User: The target is a DUF1330 domain-containing protein from Pseudomonadota.

Target sequence: MENLLQPTGDQVRAFRNRQSGEPIAMLNLLKFKSHATYEDGRDSSLSGREAYALYAKNFREIMEPEGVTILYSGDVRGLLIGHGDDLWDAVALIRYPNTQVMLDMLRNEAYQAAQHHRAAGLEGQLLVECGEGFGF

Starting binder: MNDLSDEELRRLMEVLLKAYGSRKAMAEQLRPIANMINGLEEPIELEPEMTPEEIIAKIREAVRRNQ

The two are predicted to dock like this:
């Protein structure tokens, strides 16, 4: 699997084609840099995780009032079942009321003002779109 | 979903330029935002030397071609 920072054109098209107005959950599988590296060249003593946390705090403050819910976030501790030698560092499961709320986030100036913290801290990720939950 | 207005695009460019510190990084971050919001199937190409007006014109042209 390949961890990236931005969607491809094909992934954008698929995301747009799946729109239905129903709630979605986004599973973030996150790999942090050891040390934050900012594009503007600033020196920083932050770890990658600490820089990402600045972005995540801003995300919560802006998006929770819009109906977004952090269903779970936590550290990866290892595999109990299966094989792999390049695990993610953390998981965040985020529920959006619909895809429009997520698209509106992208035009939000306060959200975009903190995106450089994500870029500074995140080595890469998978972002997995899930539909509305079910009982089992 | 409405397309980004010219005013919204100018504000985003200013915010991203301040946050990232270079026109190259600003353009790299703006491209996926515009693609996602406007539903563009083909990536737009933005050059760091483009003025805001040139960037807006390029996005508008890409939206027209995509329709």
């Amino acid at each position: 699997m390949e961890n990236l920072l931005q969607p491809t054109g094909d992934q954008v098209r698929a995301f747009r084609n799946r729109q239905s107005g129903e709630p979605i959950a986004m599973l973030n599988l996150l790999k942090f840099k050891s040390h934050a590296t900012y594009e503007d060249g600033r020196d920083s003593s932050l770890s990658g995780r600490e820089a990402y946390a600045l972005y995540a705090k801003n995300f919560r403050e802006i998006m929770e009032p819009e109906g977004v819910t952090i269903l779970y976030s936590g550290d990866v501790r290892g595999l109990l079942i299966g094989h792999g030698d390049d695990l993610w560092d953390a998981v965040a499961l985020i529920r959006y009321p619909n895809t429009q709320v997520m698209l509106d986030m992208l035009r939000n100036e306060a959200y975009q003002a903190a995106q450089h913290h994500r870029a500074a801290g995140l080595e890469g990720q998978l972002l997995v779109e899930c539909g509305e939950g079910f009982g089992f | 979903m409405n397309d980004l207005s010219d005013e919204e695009l100018r504000r985003l460019m200013e915010v991203l330029l301040k946050a990232y510190g270079s026109r190259k990084a600003m353009a790299e971050q703006l491209r996926p935002i515009a693609n996602m919001i406007n539903g563009l199937e083909e990536p737009i190409e933005l050059e760091p030397e483009m003025t805001p007006e040139e960037i807006i014109a390029k996005i508008r042209e890409a939206v027209r071609r995509n329709q």

Model: All structures here are models, and the effects on binding are estimated from them without any experimental test.

User: In the binder's first helix, Arg11 packs against and forms a salt bridge with target Glu109, while Val15 rests on target Glu109, Gln112 and Ala113. What does R11M+V15W do?

Model: It is predicted to impair binding severely. The mutant has no reliable placement on the target. Methionine cannot keep the salt bridge, and tryptophan may be too large for valine's spot, but either could be responsible.

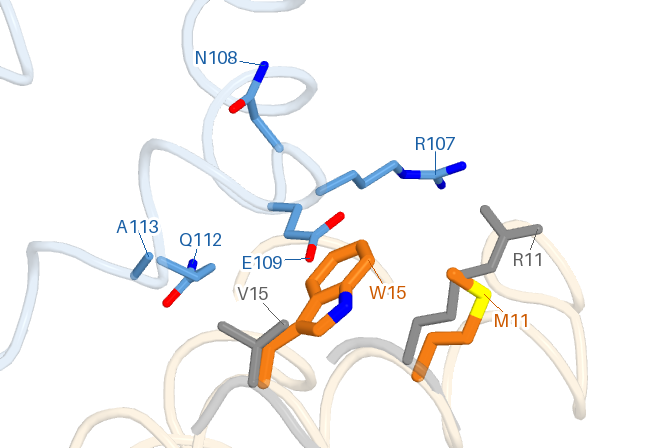
R11M and V15W beside target Glu109, Gln112 and Ala113, with old side chains gray, new ones orange and target residues blue. The close-ups each come from a single predicted structure, whose polar contacts are dashed; a bond that most other predictions lack is treated as absent in the text.

User: What about L12M+A19Q? In the same helix, Leu12 lies against target Arg107 and Gln112, and Ala19 against target Ala113 and His116.

Model: This mutant underperforms in silico. Gln19 adds a hydrogen bond to His116, but Met12 loses Arg107, and binder Ile33 comes off target Leu106 and Gln112. The lost packing probably outweighs the new bond.

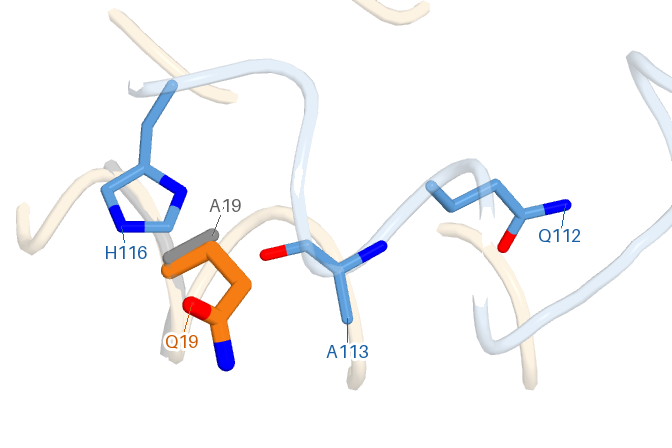
A19Q with target Gln112, Ala113 and His116.

User: Binder Leu16 only grazes target Gln112, and Pro32, in the second helix, packs against target Gln6. How does L16I+P32I fare?

Model: The modelled interface improves, and this mutant becomes the parent. Ile16 settles against Gln112, Ile32 keeps the Gln6 contact, and binder Leu12 now reaches target Glu109. Binder Asp3 replaces Glu8 as the salt-bridge partner of target Arg107. Closer packing along the first helix may help, as may removing a helical proline.

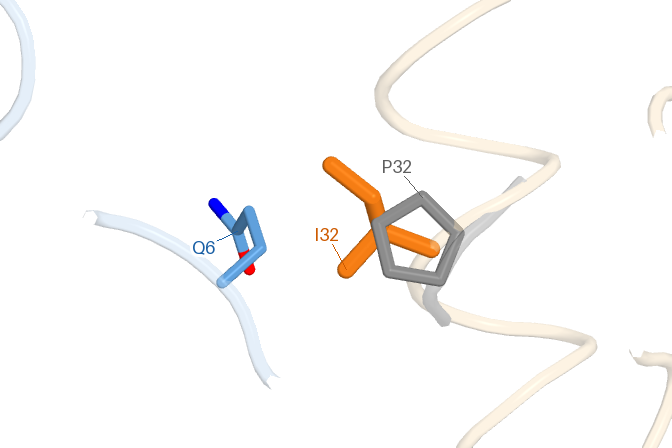
P32I next to target Gln6.

User: And S22Y+N38W? Ser22, in the loop between those binder helices, brushes target Glu39, and Asn38 hardly meets target Arg16.

Model: By the model, it is less likely to bind. Tyr22 hydrogen-bonds to Glu39 and packs against it and target Asp40, while Trp38 adds little. However, binder Tyr20 loses its backbone hydrogen bond with Asp40, and binder Ala25 leaves Glu39. The new ring may disturb how the two loops meet.

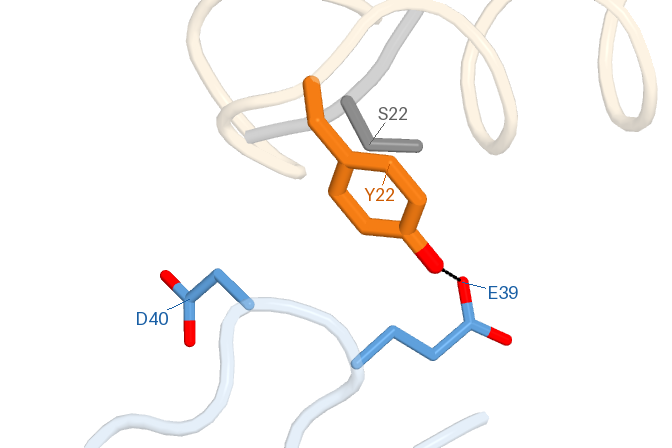
S22Y with target Glu39 and Asp40.

User: In that binder loop, Gly21 has only marginal contact with target Asp40, as Ser22 does with Glu39. What comes of G21N+S22D?

Model: The mutant badly underperforms in silico, and its binding position is uncertain. Aspartate brings negative charge toward an acidic target loop, and the turn may depend on glycine's flexibility.

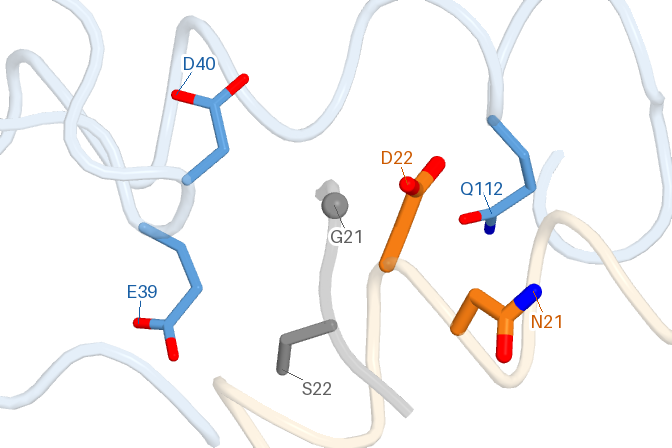
G21N and S22D, laid onto the parent's pose, near target Glu39, Asp40 and Gln112.

User: Binder Leu12 packs against target Arg107, Glu109 and Gln112. Ile37, in the second helix, touches Arg107 and makes a backbone hydrogen bond to target Arg16. What happens with L12F+I37L?

Model: The modelled interface deteriorates. Both positions keep their partners, and Leu37 adds target Leu103 and Leu106, but binder Ile16 loses Gln112. Perhaps the larger ring displaces its neighbor, though the contacts do not settle this.

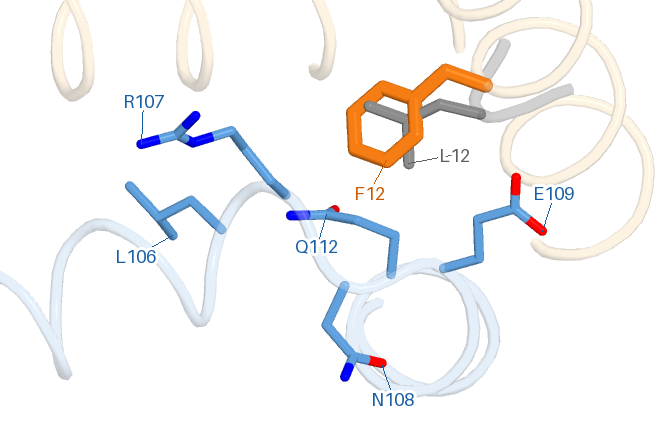
L12F among target Leu106, Arg107, Glu109 and Gln112.

User: How about Y20L+N35E? Binder Tyr20 lies against target Glu39, Gln115 and His116 and shares a backbone hydrogen bond with Asp40. Binder Asn35 touches target Val12.

Model: Predicted binding is essentially unchanged, so the parent stays. Leu20 retains only Gln115, and Glu35 just skims the target. New links from binder Glu8 to target Arg107 and binder Gln29 to target Gln6 may compensate, although other contacts are lost too.

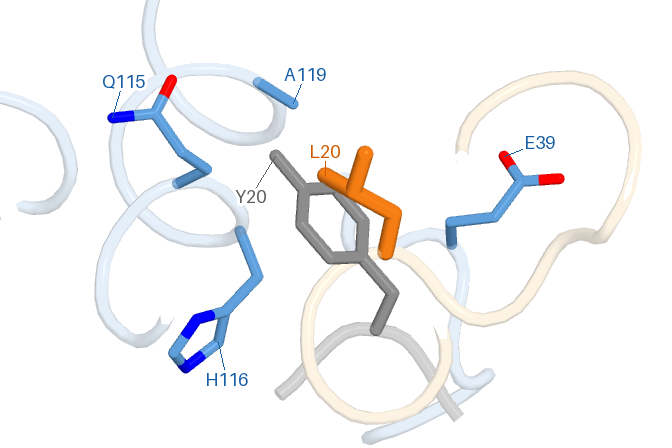
Y20L with target Glu39, Gln115, His116 and Ala119.

User: Neither Glu8, in the binder's first helix, nor Leu30, in its second, has a lasting target contact in the parent. What does E8S+L30I do?

Model: It is predicted to improve binding, and both mutations carry forward. Neither new residue engages the target. Binder Glu41 gains packing against target Arg13, while binder Val15 loses target Gln112. These shifts hardly explain the gain, which may come from within the binder's fold.

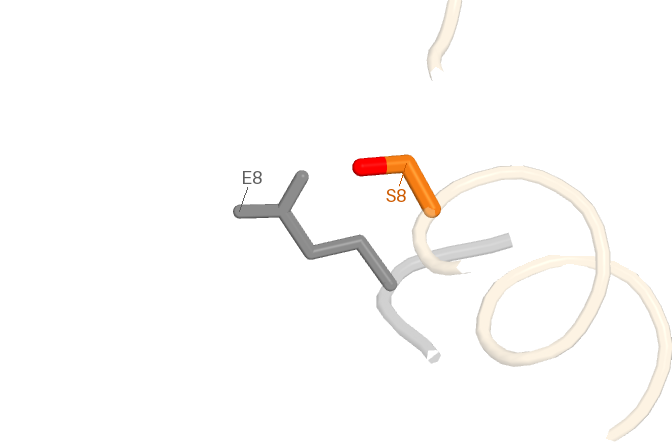
E8S, with no target residue near enough to be drawn.

User: What is the effect of L12T+I32S? Binder Leu12 still sits against target Arg107, Glu109 and Gln112, and Ile32 against target Gln6.

Model: The model makes this mutant far less likely to bind. Ser32 hydrogen-bonds to Gln6, but Thr12 loses Arg107 and scarcely reaches its other partners. Small polar side chains probably cannot replace the nonpolar surface removed, and both are weak helix formers.

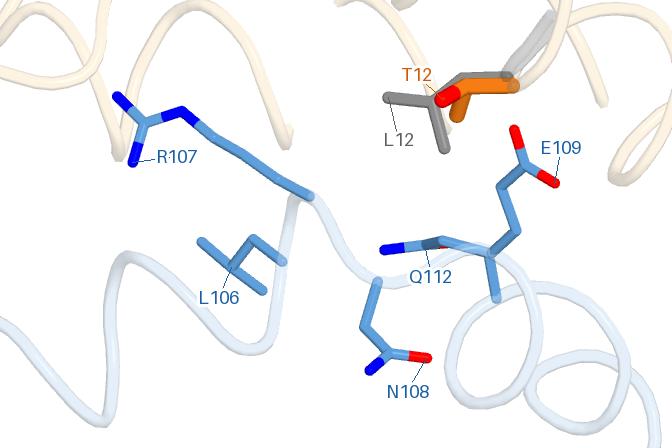
L12T near target Arg107, Glu109 and Gln112.

User: Binder Ser22 now packs against and hydrogen-bonds to target Glu39, while binder Gln29 lightly touches target Gln6 and Gln115. What about S22R+Q29K?

Model: A large loss of binding is predicted, and no convincing pose emerges. Arginine could complement the acidic loop in charge, but may be too long to fit where serine does. Lys29 could equally be the cause.

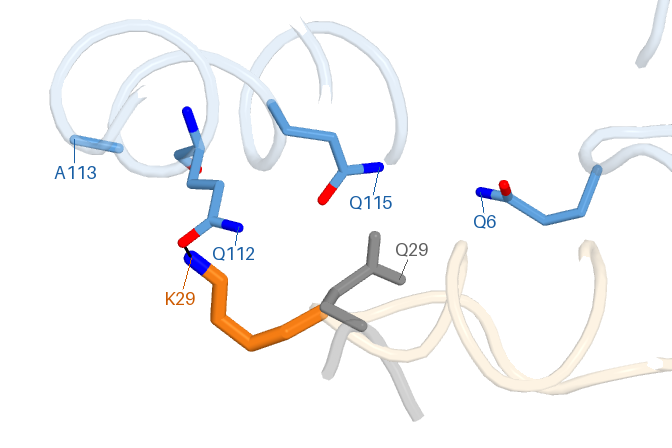
Q29K near target Gln6, Gln112 and Gln115.

User: And I16L+Y20I? Binder Ile16 rests on target Gln112, while Tyr20 contacts target Glu39, Gln115 and His116 and bonds to the Asp40 backbone.

Model: It underperforms the parent in silico. Leu16 keeps Gln112, but Ile20 loses Gln115 and Asp40, and binder Ser22 loses its hydrogen bond to Glu39. New hydrogen bonds from binder Ala19 and Gln29 apparently do not compensate. Since leucine was tolerated at position 20, isoleucine's branching or the reversal at 16 may matter more than losing the ring.

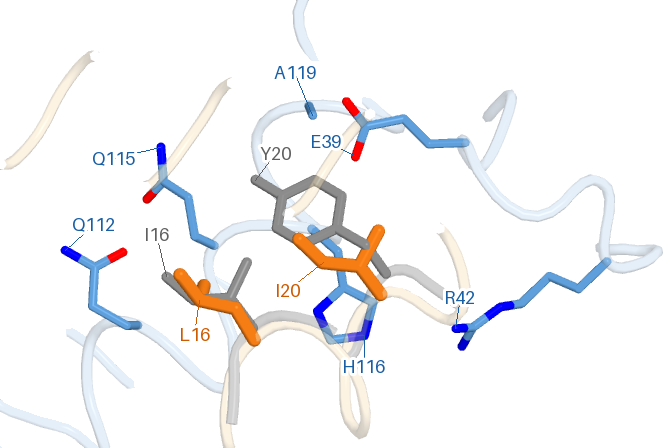
I16L and Y20I with target Glu39, Gln112, Gln115 and His116.

User: Binder Ser8 and the loop residue Glu47 both lack stable target contacts. How does S8E+E47T do?

Model: This mutant is more likely to bind, by the model, and takes over as parent. The restored Glu8 forms a salt bridge with target Arg107, while Thr47 makes no steady contact. Binder Asp3 and Ala19 gain backbone hydrogen bonds to target Arg107 and Arg42, respectively. The charge pair plausibly helps, which hints that the earlier gain owed more to L30I than to E8S.

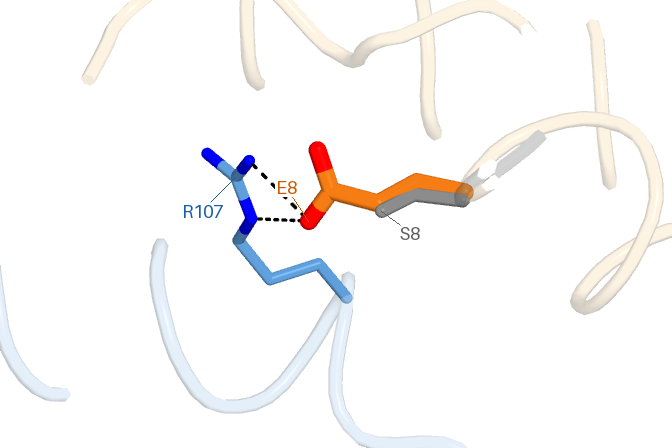
S8E beside target Arg107.

User: What happens with I16Q+T47D? Binder Ile16 packs against target Gln112, and Thr47 has no regular partner on the target.

Model: It is predicted to impair binding. Gln16 hydrogen-bonds to Gln112 and Asp47 remains unengaged, while binder Ala19 loses target Ala113 and binder Met36 loses target Leu103. Position 16 may need nonpolar bulk, though returning an acid to position 47 could also contribute.

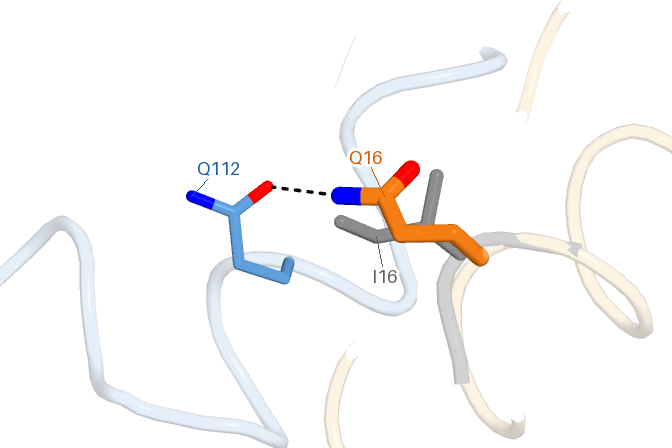
I16Q next to target Gln112.

User: In the binder's second helix, Asn35 just grazes target Val12, and Asn38 has no consistent contact. What does N35E+N38L do?

Model: The modelled interface is about as good as before, and the parent is kept. Glu35 only brushes target Gly9 and Val12, and Leu38 finds no partner. Both seem to lie at the periphery, consistent with the earlier neutral mutant containing N35E.

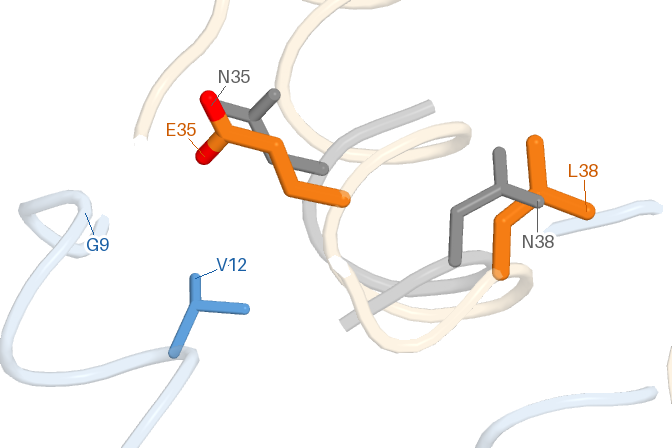
N35E and N38L near target Gly9 and Val12.

User: Binder Ile37 packs against target Leu103, with a backbone hydrogen bond to target Arg16. Glu41, in the following loop, packs against and forms a salt bridge with target Arg13. What about I37T+E41N?

Model: The modelled interface deteriorates. Thr37 keeps the backbone bond but trades Leu103 for target Arg107, and Asn41 offers Arg13 only a hydrogen bond. Binder Asp3 and Glu8 also let go of Arg107. Weaker charge pairing and reduced nonpolar contact are both plausible causes.

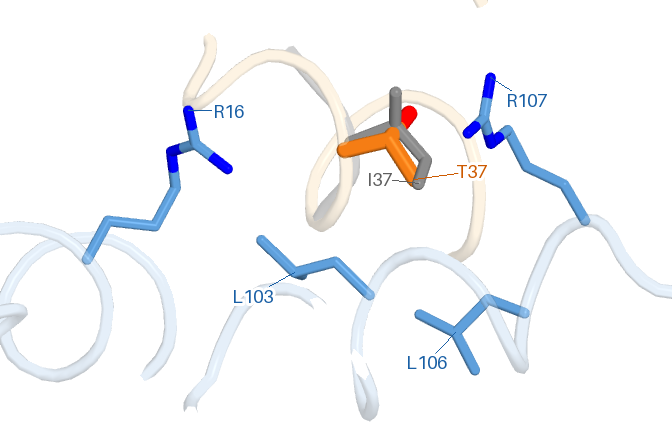
I37T with target Arg16, Leu103, Leu106 and Arg107.

User: How does E8K+L12M fare? Binder Glu8 pairs with target Arg107, and Leu12 lies against target Arg107, Glu109 and Gln112.

Model: By the model, binding becomes less likely. Lys8 forms a salt bridge with Glu109 instead, and hydrogen-bonds to the Arg107 backbone. Met12 makes only glancing contacts, and binder Val15 loses Gln112. As both mutants containing L12M lose packing, methionine may fit poorly here, although it is never tested alone.

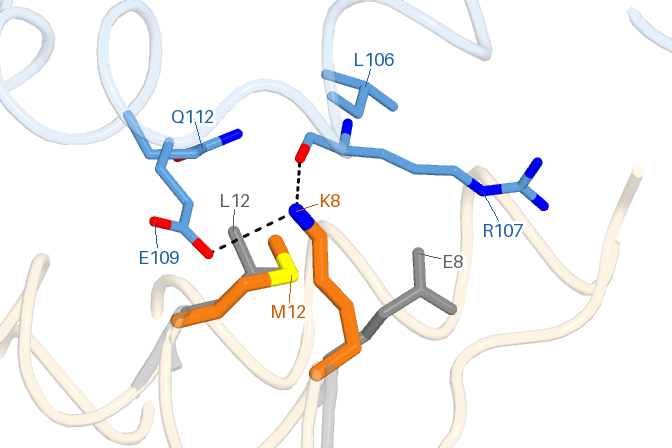
E8K and L12M with target Leu106, Arg107, Glu109 and Gln112.

User: Which design comes out best, and what does this target want from a binder?

Model: The best is the S8E+E47T mutant, which differs from the start by L16I+L30I+P32I+E47T. It far outperforms the start in silico, with a confidently modelled interface.

Its sequence: MNDLSDEELRRLMEVILKAYGSRKAMAEQIRIIANMINGLEEPIELTPEMTPEEIIAKIREAVRRNQ

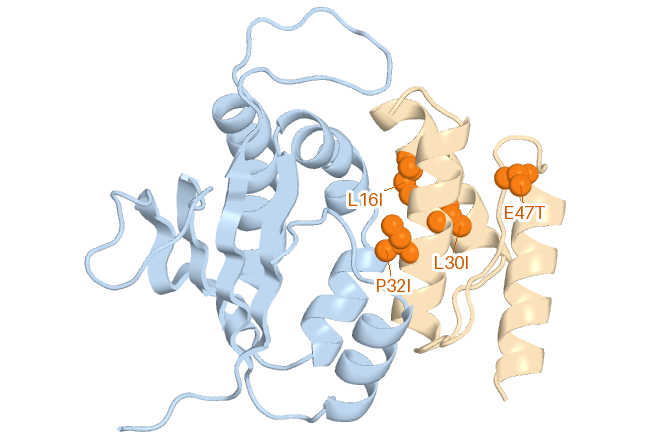
The final complex, with the target pale blue, the binder pale orange and side chains that differ from the start as orange spheres.

Because mutations come in pairs, preferences at single positions are inferences. The predictions favor aliphatic side chains on the binder's first helix: Leu12, Val15, Ile16 and Ala19, covering the target from Arg107 to His116. On the second helix, they favor Ile32 against target Gln6 and Ile37 against target Leu103. Binder Met36, never varied, packs against the target's hydrophobic Val12, Phe15, Leu103 and Leu106.

Around this packing, the favored design matches charges, pairing binder Glu8, Arg11 and Glu41 with target Arg107, Glu109 and Arg13, respectively. It meets the target's acidic Glu39 and Asp40 with Tyr20 and a small Gly21–Ser22 turn, although leucine at 20 appears tolerable.

The predictions argue against bulky or charged residues in that turn, large aromatics at binder positions 12 and 15, methionine at 12, and trading nonpolar packing for polar side chains at 12, 16, 32 or 37, even when a new hydrogen bond forms.